The starting design was a nanobody modelled against a YCII-related domain-containing protein from Gammaproteobacteria. Nothing was measured in the laboratory: the structures were predicted, and each effect was judged from the computed interface.

Target sequence: MAQFLMIMLEGDSVGDWATYVNSLAEQGRLRGGSSLGNGIRLTKGNADQPCNATGFIRVEASSLEDARSLLRGNPLFEGGGVIELLEELPG

Starting nanobody: QVKLEESGGGLVQAGGSLRLSCAASGRTIYISAMGWFRQTPGKERELVAAIELSSGITHYADSVKGRFTISRDNAKSTVYLQMNSLKPEDTAVYYCAALNVLSGSDYWGPGTQVTVSS

Residues were numbered sequentially along each chain, not by an antibody scheme. In the binder's CDR1 loop, Arg27 hydrogen-bonded to the backbone of target Leu36 and Gly37 and lay against Leu36 and Thr54. Binder Tyr30 rested on target Met8, Trp17, Ser35 and Thr54, with a hydrogen bond to Thr54. In CDR2, Ser54 hydrogen-bonded to target Asp16.

In CDR3, Asn100 hydrogen-bonded to target Ser35, and Val101 met the target helix at Trp17, Ala18 and Val21. Binder Leu102 nestled among target Met8, Trp17, Ser34, Gly55 and Ile57 and formed a backbone hydrogen bond with Gly33. Each mutant was built from and compared with the baseline, the best design up to that point.

With I29F+L102G+S103P+Y107W, predicted affinity fell sharply, and no reliable pose emerged. Binder Ile29, Ser103 and Tyr107 had only grazed the target, whereas Leu102 had reached into its strands. Removing that side chain was the likeliest cause, although proline could also have distorted CDR3.

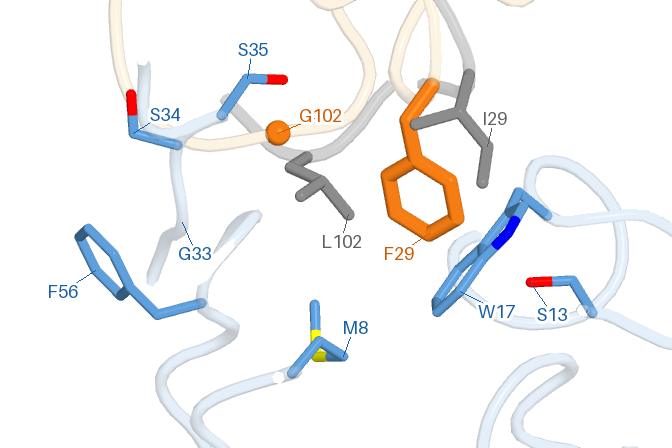
L102G and I29F overlaid on the baseline pose near target Met8, Trp17 and Ser34, with old side chains gray, new ones orange and target residues blue. The close-ups each come from a single predicted structure, whose polar contacts are dashed; the discussion ignores those that don't recur across predictions.

I29E+S32D+L53V+S103D lowered predicted affinity. Binder Asp32 and Asp103 sat closer against target Ala18 and Ser34, respectively, while Glu29 remained peripheral and Val53 made no lasting contact. However, binder Arg27 lost its packing against target Leu36, and Leu102 lost target Trp17. Three added carboxylates may have been costly to desolvate without positive partners.

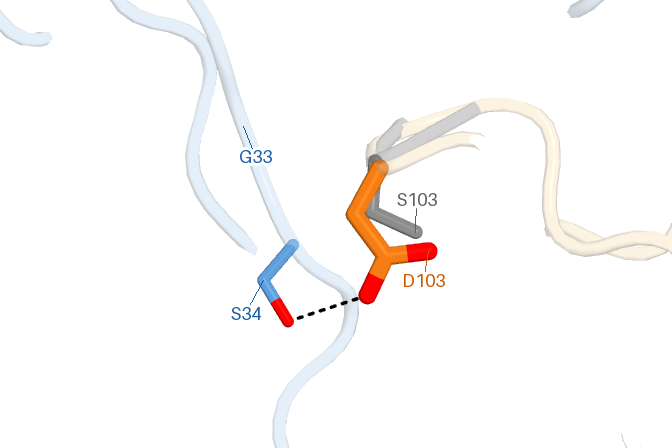
S103D beside target Gly33 and Ser34.

R27I+I29M+S54H+L102S caused a large fall in predicted affinity and could not be placed with confidence. Isoleucine could not reproduce the side-chain hydrogen bonds of binder Arg27, and a small polar serine at 102 seemed a poor match for target Met8 and Ile57.

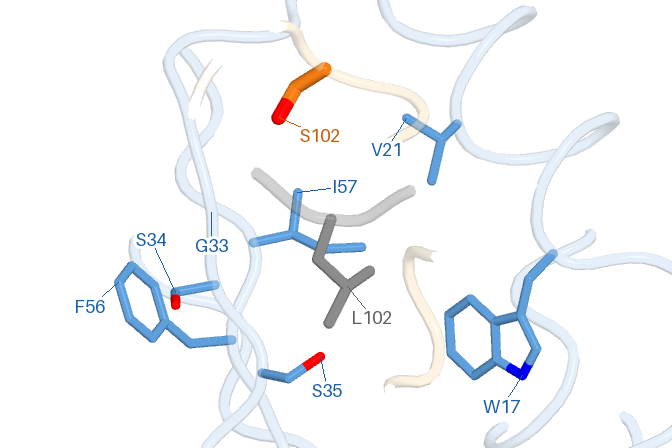
L102S overlaid on the baseline pose near target Trp17, Ser34 and Ile57.

For I29L+Y30H+N100R+L102G, predicted affinity also fell steeply, leaving the pose uncertain. Binder Tyr30 and Leu102 had both covered target Met8 and Trp17. A more polar ring and a missing side chain probably left that greasy surface poorly covered.

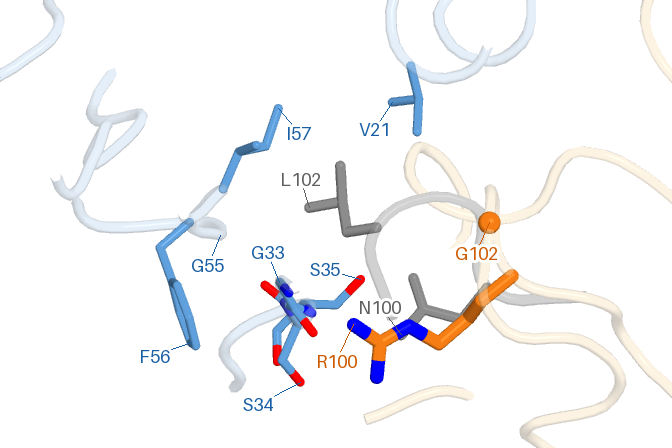
L102G and N100R overlaid on the baseline pose near target Ser35, Gly55 and Ile57.

Y30M+S54Y+N100S+V101M fell far below the baseline in predicted affinity, with no dependable pose. Binder Leu102 was retained, so it was not sufficient alone. Flexible methionines may have fitted around target Trp17 less well than the binder's flat tyrosine and compact valine.

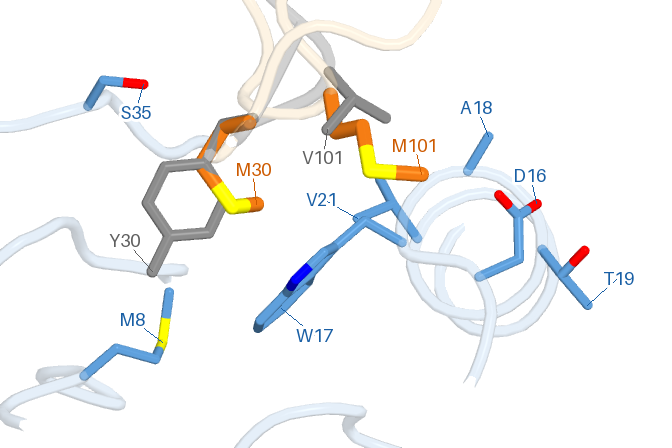
Y30M and V101M overlaid on the baseline pose near target Met8, Trp17 and Val21.

Y30S+V101S+L102I+S103M brought a large fall in predicted affinity and no convincing complex. The serines removed much of the binder's nonpolar surface facing target Trp17. Isoleucine kept position 102 hydrophobic but branched closer to the backbone, which may have altered its fit.

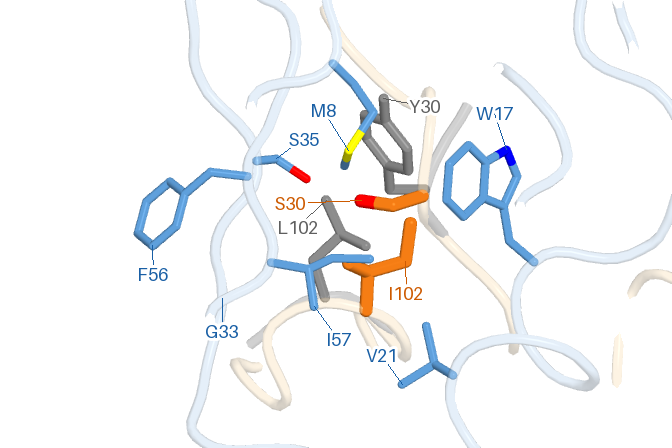
L102I and Y30S overlaid on the baseline pose near target Met8, Trp17 and Ile57.

With R27N+S54G+N100Q+Y107K, predicted affinity fell heavily and the pose was unresolved. The main hydrophobic residues were intact, but binder Arg27, Ser54 and Asn100 had all supplied hydrogen bonds. Shortening, removing and lengthening those side chains, respectively, may have disturbed too many polar contacts at once.

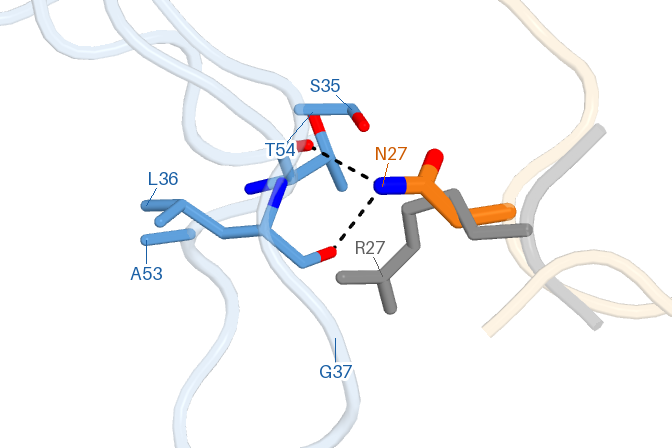
R27N near target Leu36, Gly37 and Thr54.

R27G+Y30D+S54G+L102M lowered predicted affinity greatly, again without a trustworthy pose. It stripped two hydrogen-bonding side chains from the binder and put a charge where Tyr30 had covered target Met8 and Trp17. Any effect of methionine at 102 could not be separated from these changes.

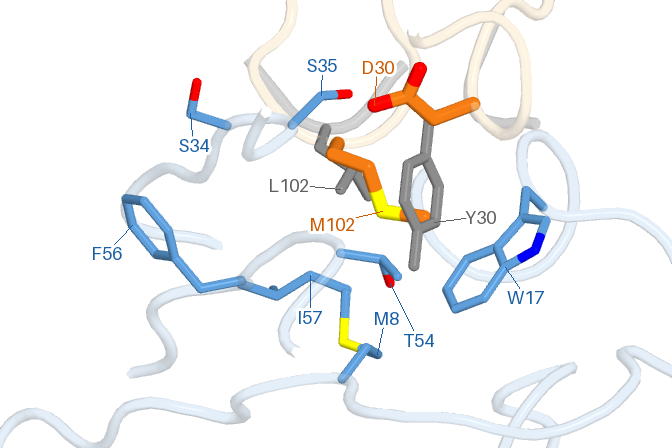
L102M and Y30D overlaid on the baseline pose near target Met8, Trp17 and Thr54.

With I29T+S54G+N100D+V101I, predicted affinity rose, and this mutant became the baseline. Binder Asp100 kept the hydrogen bond to target Ser35, while Ile101 lay against target Ala18 and Val21 but no longer Trp17. Binder Thr29 only brushed target Trp17, and Gly54 gave up the bond to target Asp16.

Binder Arg27 lost its packing on target Leu36 and its bond to Gly37, though it now formed a salt bridge with Glu10. Binder Leu102 also lost target Trp17. A stronger acceptor at 100 or a fuller fit at 101 might have helped, but the contacts did not clearly explain the gain.

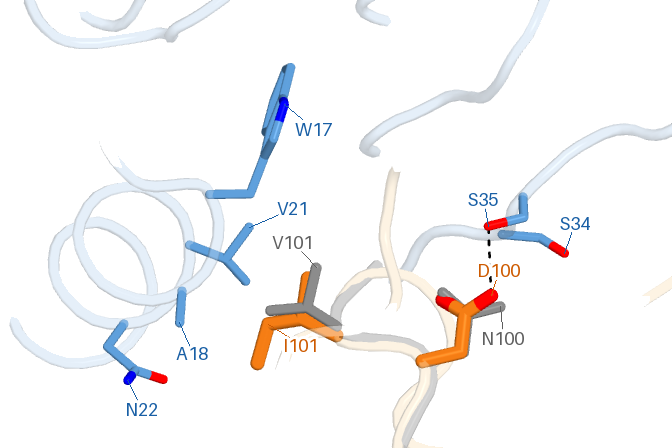
V101I and N100D near target Ala18, Val21 and Ser35.

T29Q+G54S+D100G+D106Y left predicted affinity essentially unchanged and was not retained. Binder Ser54 regained the bond to target Asp16, while Gly100 lost the one to target Ser35. Binder Arg27 added contacts with target Ser35 and the Ala53 backbone; Gln29 stayed marginal and Tyr106 stayed clear. Gains and losses may have cancelled, suggesting that the Ser35 bond was replaceable.

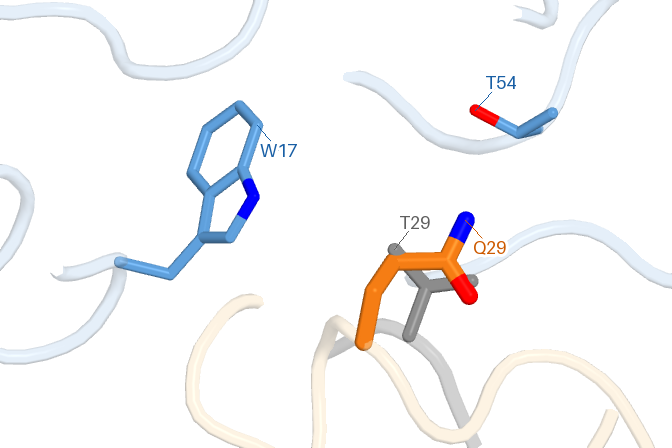
T29Q near target Trp17 and Thr54.

T29S+S32D+I101L+L102I sent predicted affinity far down and yielded no reliable pose. The two CDR3 mutations merely exchanged isomers, so branching may have mattered against target Val21 and Ile57. Binder Asp32, however, also introduced a charge near target Ala18.

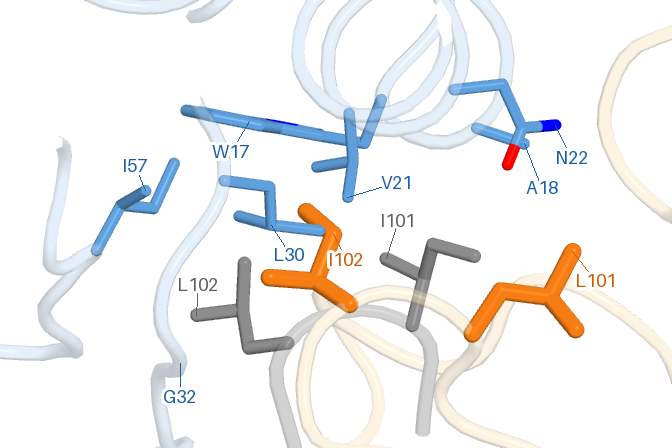
L102I and I101L overlaid on the baseline pose near target Ala18, Val21 and Ile57.

Predicted affinity fell with T29Q+S32Y+I101V+S103N. Binder Tyr32 leaned on target Ala18, Val101 regained target Trp17, and Arg27 recovered its bond to the target Gly37 backbone. Binder Asn103 kept the contact serine had with target Ser34, and Gln29 remained peripheral. These contacts did not account for the decline.

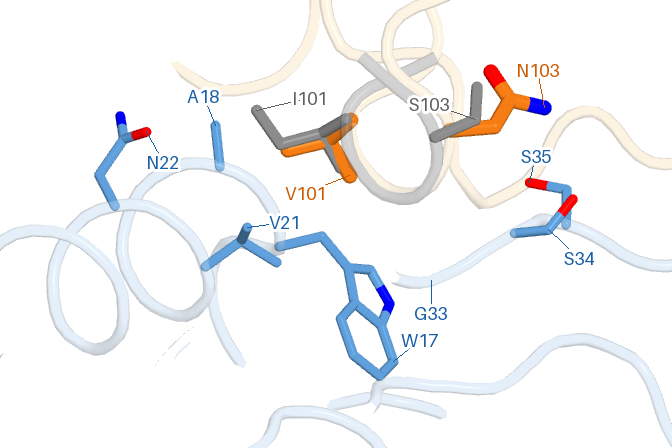
I101V and S103N near target Trp17, Val21 and Ser34.

R27H+T29F+S32M+D100S produced a steep fall in predicted affinity and no settled pose. Histidine, shorter and mostly neutral, was unlikely to keep the salt bridge from binder Arg27 to target Glu10. Phenylalanine at 29 offered no side-chain hydrogen bond in compensation.

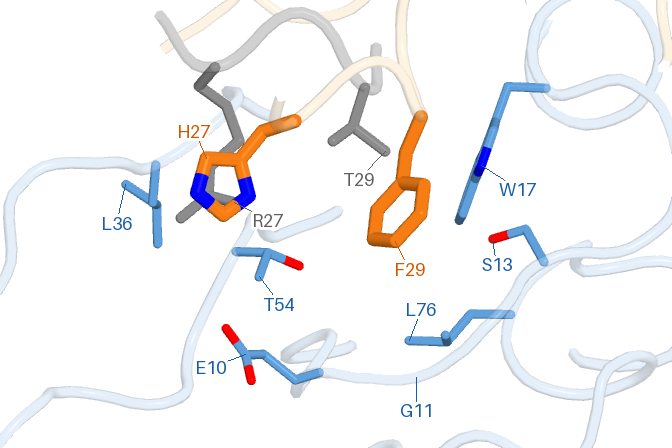
R27H and T29F near target Glu10, Ser13 and Trp17.

R27M+T29R+G104M+D106L raised predicted affinity and became the baseline. Whereas binder Thr29 had only brushed target Trp17, Arg29 lay against it and hydrogen-bonded to target Ser13 and the Gly11 backbone. Arginine suited this site chemically, with a long stem for the ring and donors for the adjacent loop.

Binder Met27 gave up Arg27's contacts, Met104 and Leu106 made no lasting ones, and Tyr30 lost packing against target Ser35 and Gly55. Arg29 was thus the most plausible source of the gain, although it was never tested alone.

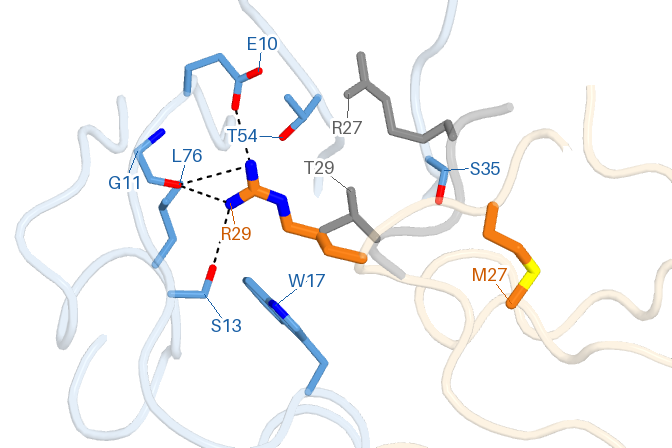
T29R and R27M near target Glu10, Gly11, Ser13 and Trp17.

With S32N+G54L+I101W+L102R, predicted affinity fell drastically and the binder could not be reliably positioned. Tryptophan was probably too bulky where binder Ile101 had met the target helix. Arginine at 102 would have brought a charge toward target Met8 and Ile57.

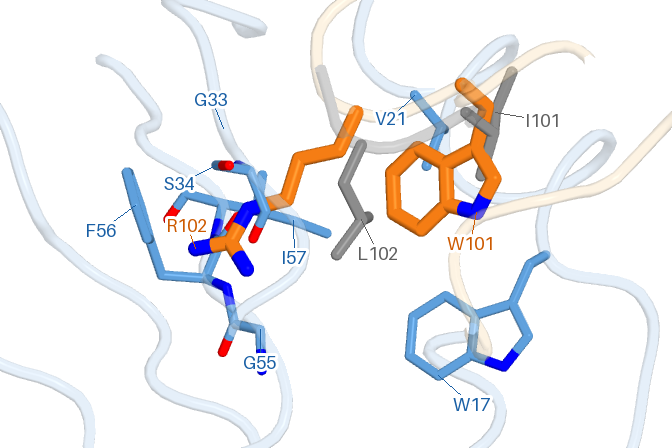
L102R and I101W overlaid on the baseline pose near target Trp17, Val21 and Ile57.

R29Q+S32Y+I101V+S103N led to a large fall in predicted affinity. Binder Gln29 rested on target Thr54 and lost Arg29's contacts with target Gly11, Ser13 and Trp17. New contacts from binder Tyr32 to target Ala18, Val101 to Trp17 and Asn103 to Ser34, the last including a hydrogen bond, evidently did not compensate.

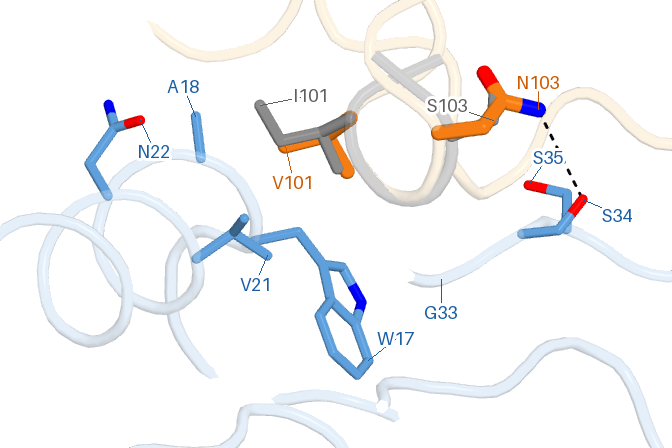
I101V and S103N near target Trp17, Ala18, Val21 and Ser34.

Y30F+G54T+S55P+D100N lowered predicted affinity markedly. Binder Phe30 still covered target Met8 and Trp17 and touched Ser35 but, lacking a hydroxyl, lost the bond to target Thr54. Binder Leu102 shifted toward target Gly33 and away from Met8 and Gly55. Binder Thr54 bonded to target Asp16, Asn100 kept the bond to target Ser35, and Pro55 stayed clear. The missing hydroxyl may have loosened the central packing, though proline could also have reshaped CDR2.

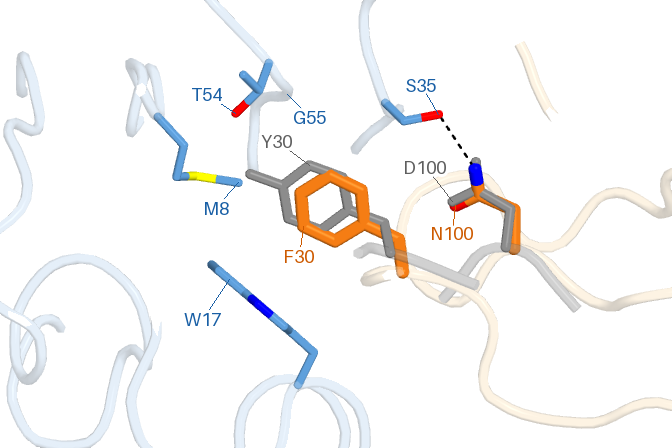
Y30F and D100N near target Met8, Trp17, Ser35 and Thr54.

Predicted affinity fell for R29Q+G54S+D100N+L106Y. Binder Gln29 only skimmed target Trp17 and Thr54, losing both of Arg29's hydrogen bonds. Binder Ser54 and Met27 gained packing against target Asp16 and Thr54, respectively, while Asn100 kept its bond and Tyr106 made no lasting contact. The decline again pointed to the value of Arg29.

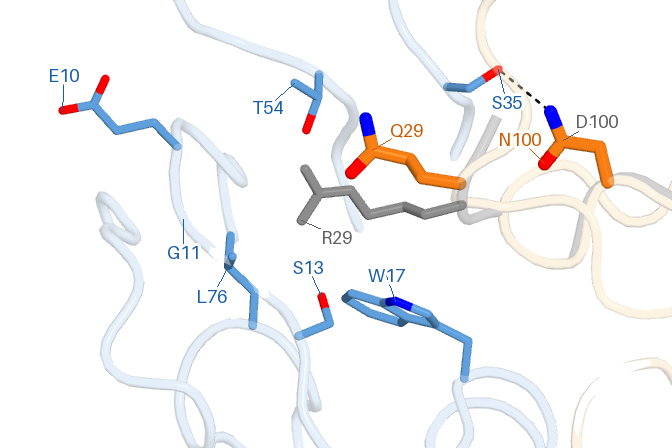
R29Q and D100N near target Gly11, Ser13, Trp17 and Ser35.

T28A+R29V+D100Q+I101V gave a large fall in predicted affinity, with no credible pose. Binder Thr28 had been marginal, and valine at 101 had been accommodated before. More likely causes were that Val29 could not bond to the target loop and that Gln100 was too long for the site at target Ser35.

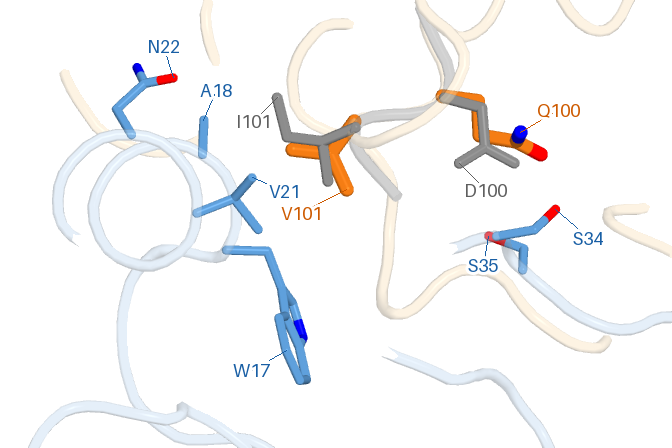
I101V and D100Q overlaid on the baseline pose near target Ala18, Val21 and Ser35.

The best design overall was the R27M+T29R+G104M+D106L mutant, which differed from the start by R27M+I29R+S54G+N100D+V101I+G104M+D106L. Its predicted affinity was far higher than the start's, and its interface was modelled with confidence.

Final nanobody: QVKLEESGGGLVQAGGSLRLSCAASGMTRYISAMGWFRQTPGKERELVAAIELGSGITHYADSVKGRFTISRDNAKSTVYLQMNSLKPEDTAVYYCAALDILSMSLYWGPGTQVTVSS

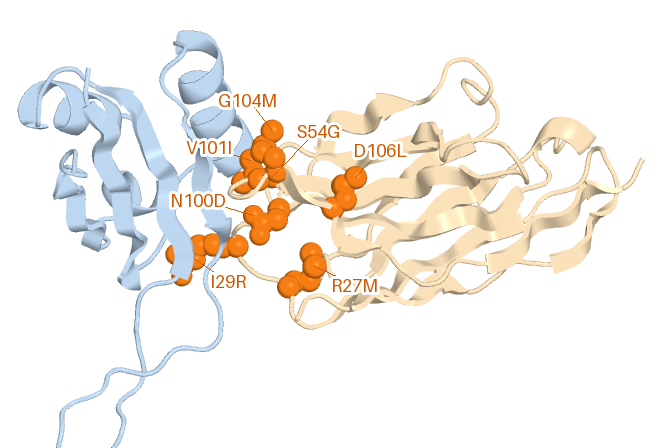
The final complex, with the target pale blue, the binder pale orange and side chains that differ from the start as orange spheres.

On this target, the predictions favored a hydrophobic center edged with hydrogen bonds, carried by binder positions 29, 30 and 100 to 102. They favored tyrosine at 30, covering target Met8 and Trp17 while bonding to Thr54, and leucine at 102, against target Met8, Ser34, Gly55 and Ile57. Every mutant that replaced either fell far in predicted affinity, though always alongside other mutations.

Binder position 29 was best served by arginine, spanning target Trp17 and the loop at Gly11 and Ser13. Position 101 suited a β-branched hydrophobe against target Ala18 and Val21, with isoleucine in the best design. Position 100 suited a short hydrogen-bonding partner for target Ser35, such as aspartate, although glycine was tolerated once. The predictions argued against small, charged or reshaped side chains at 30 and 102, bulky ones at 101, and long ones at 100. Extra contacts from binder positions 32, 54 and 103 never came with a rise in predicted affinity.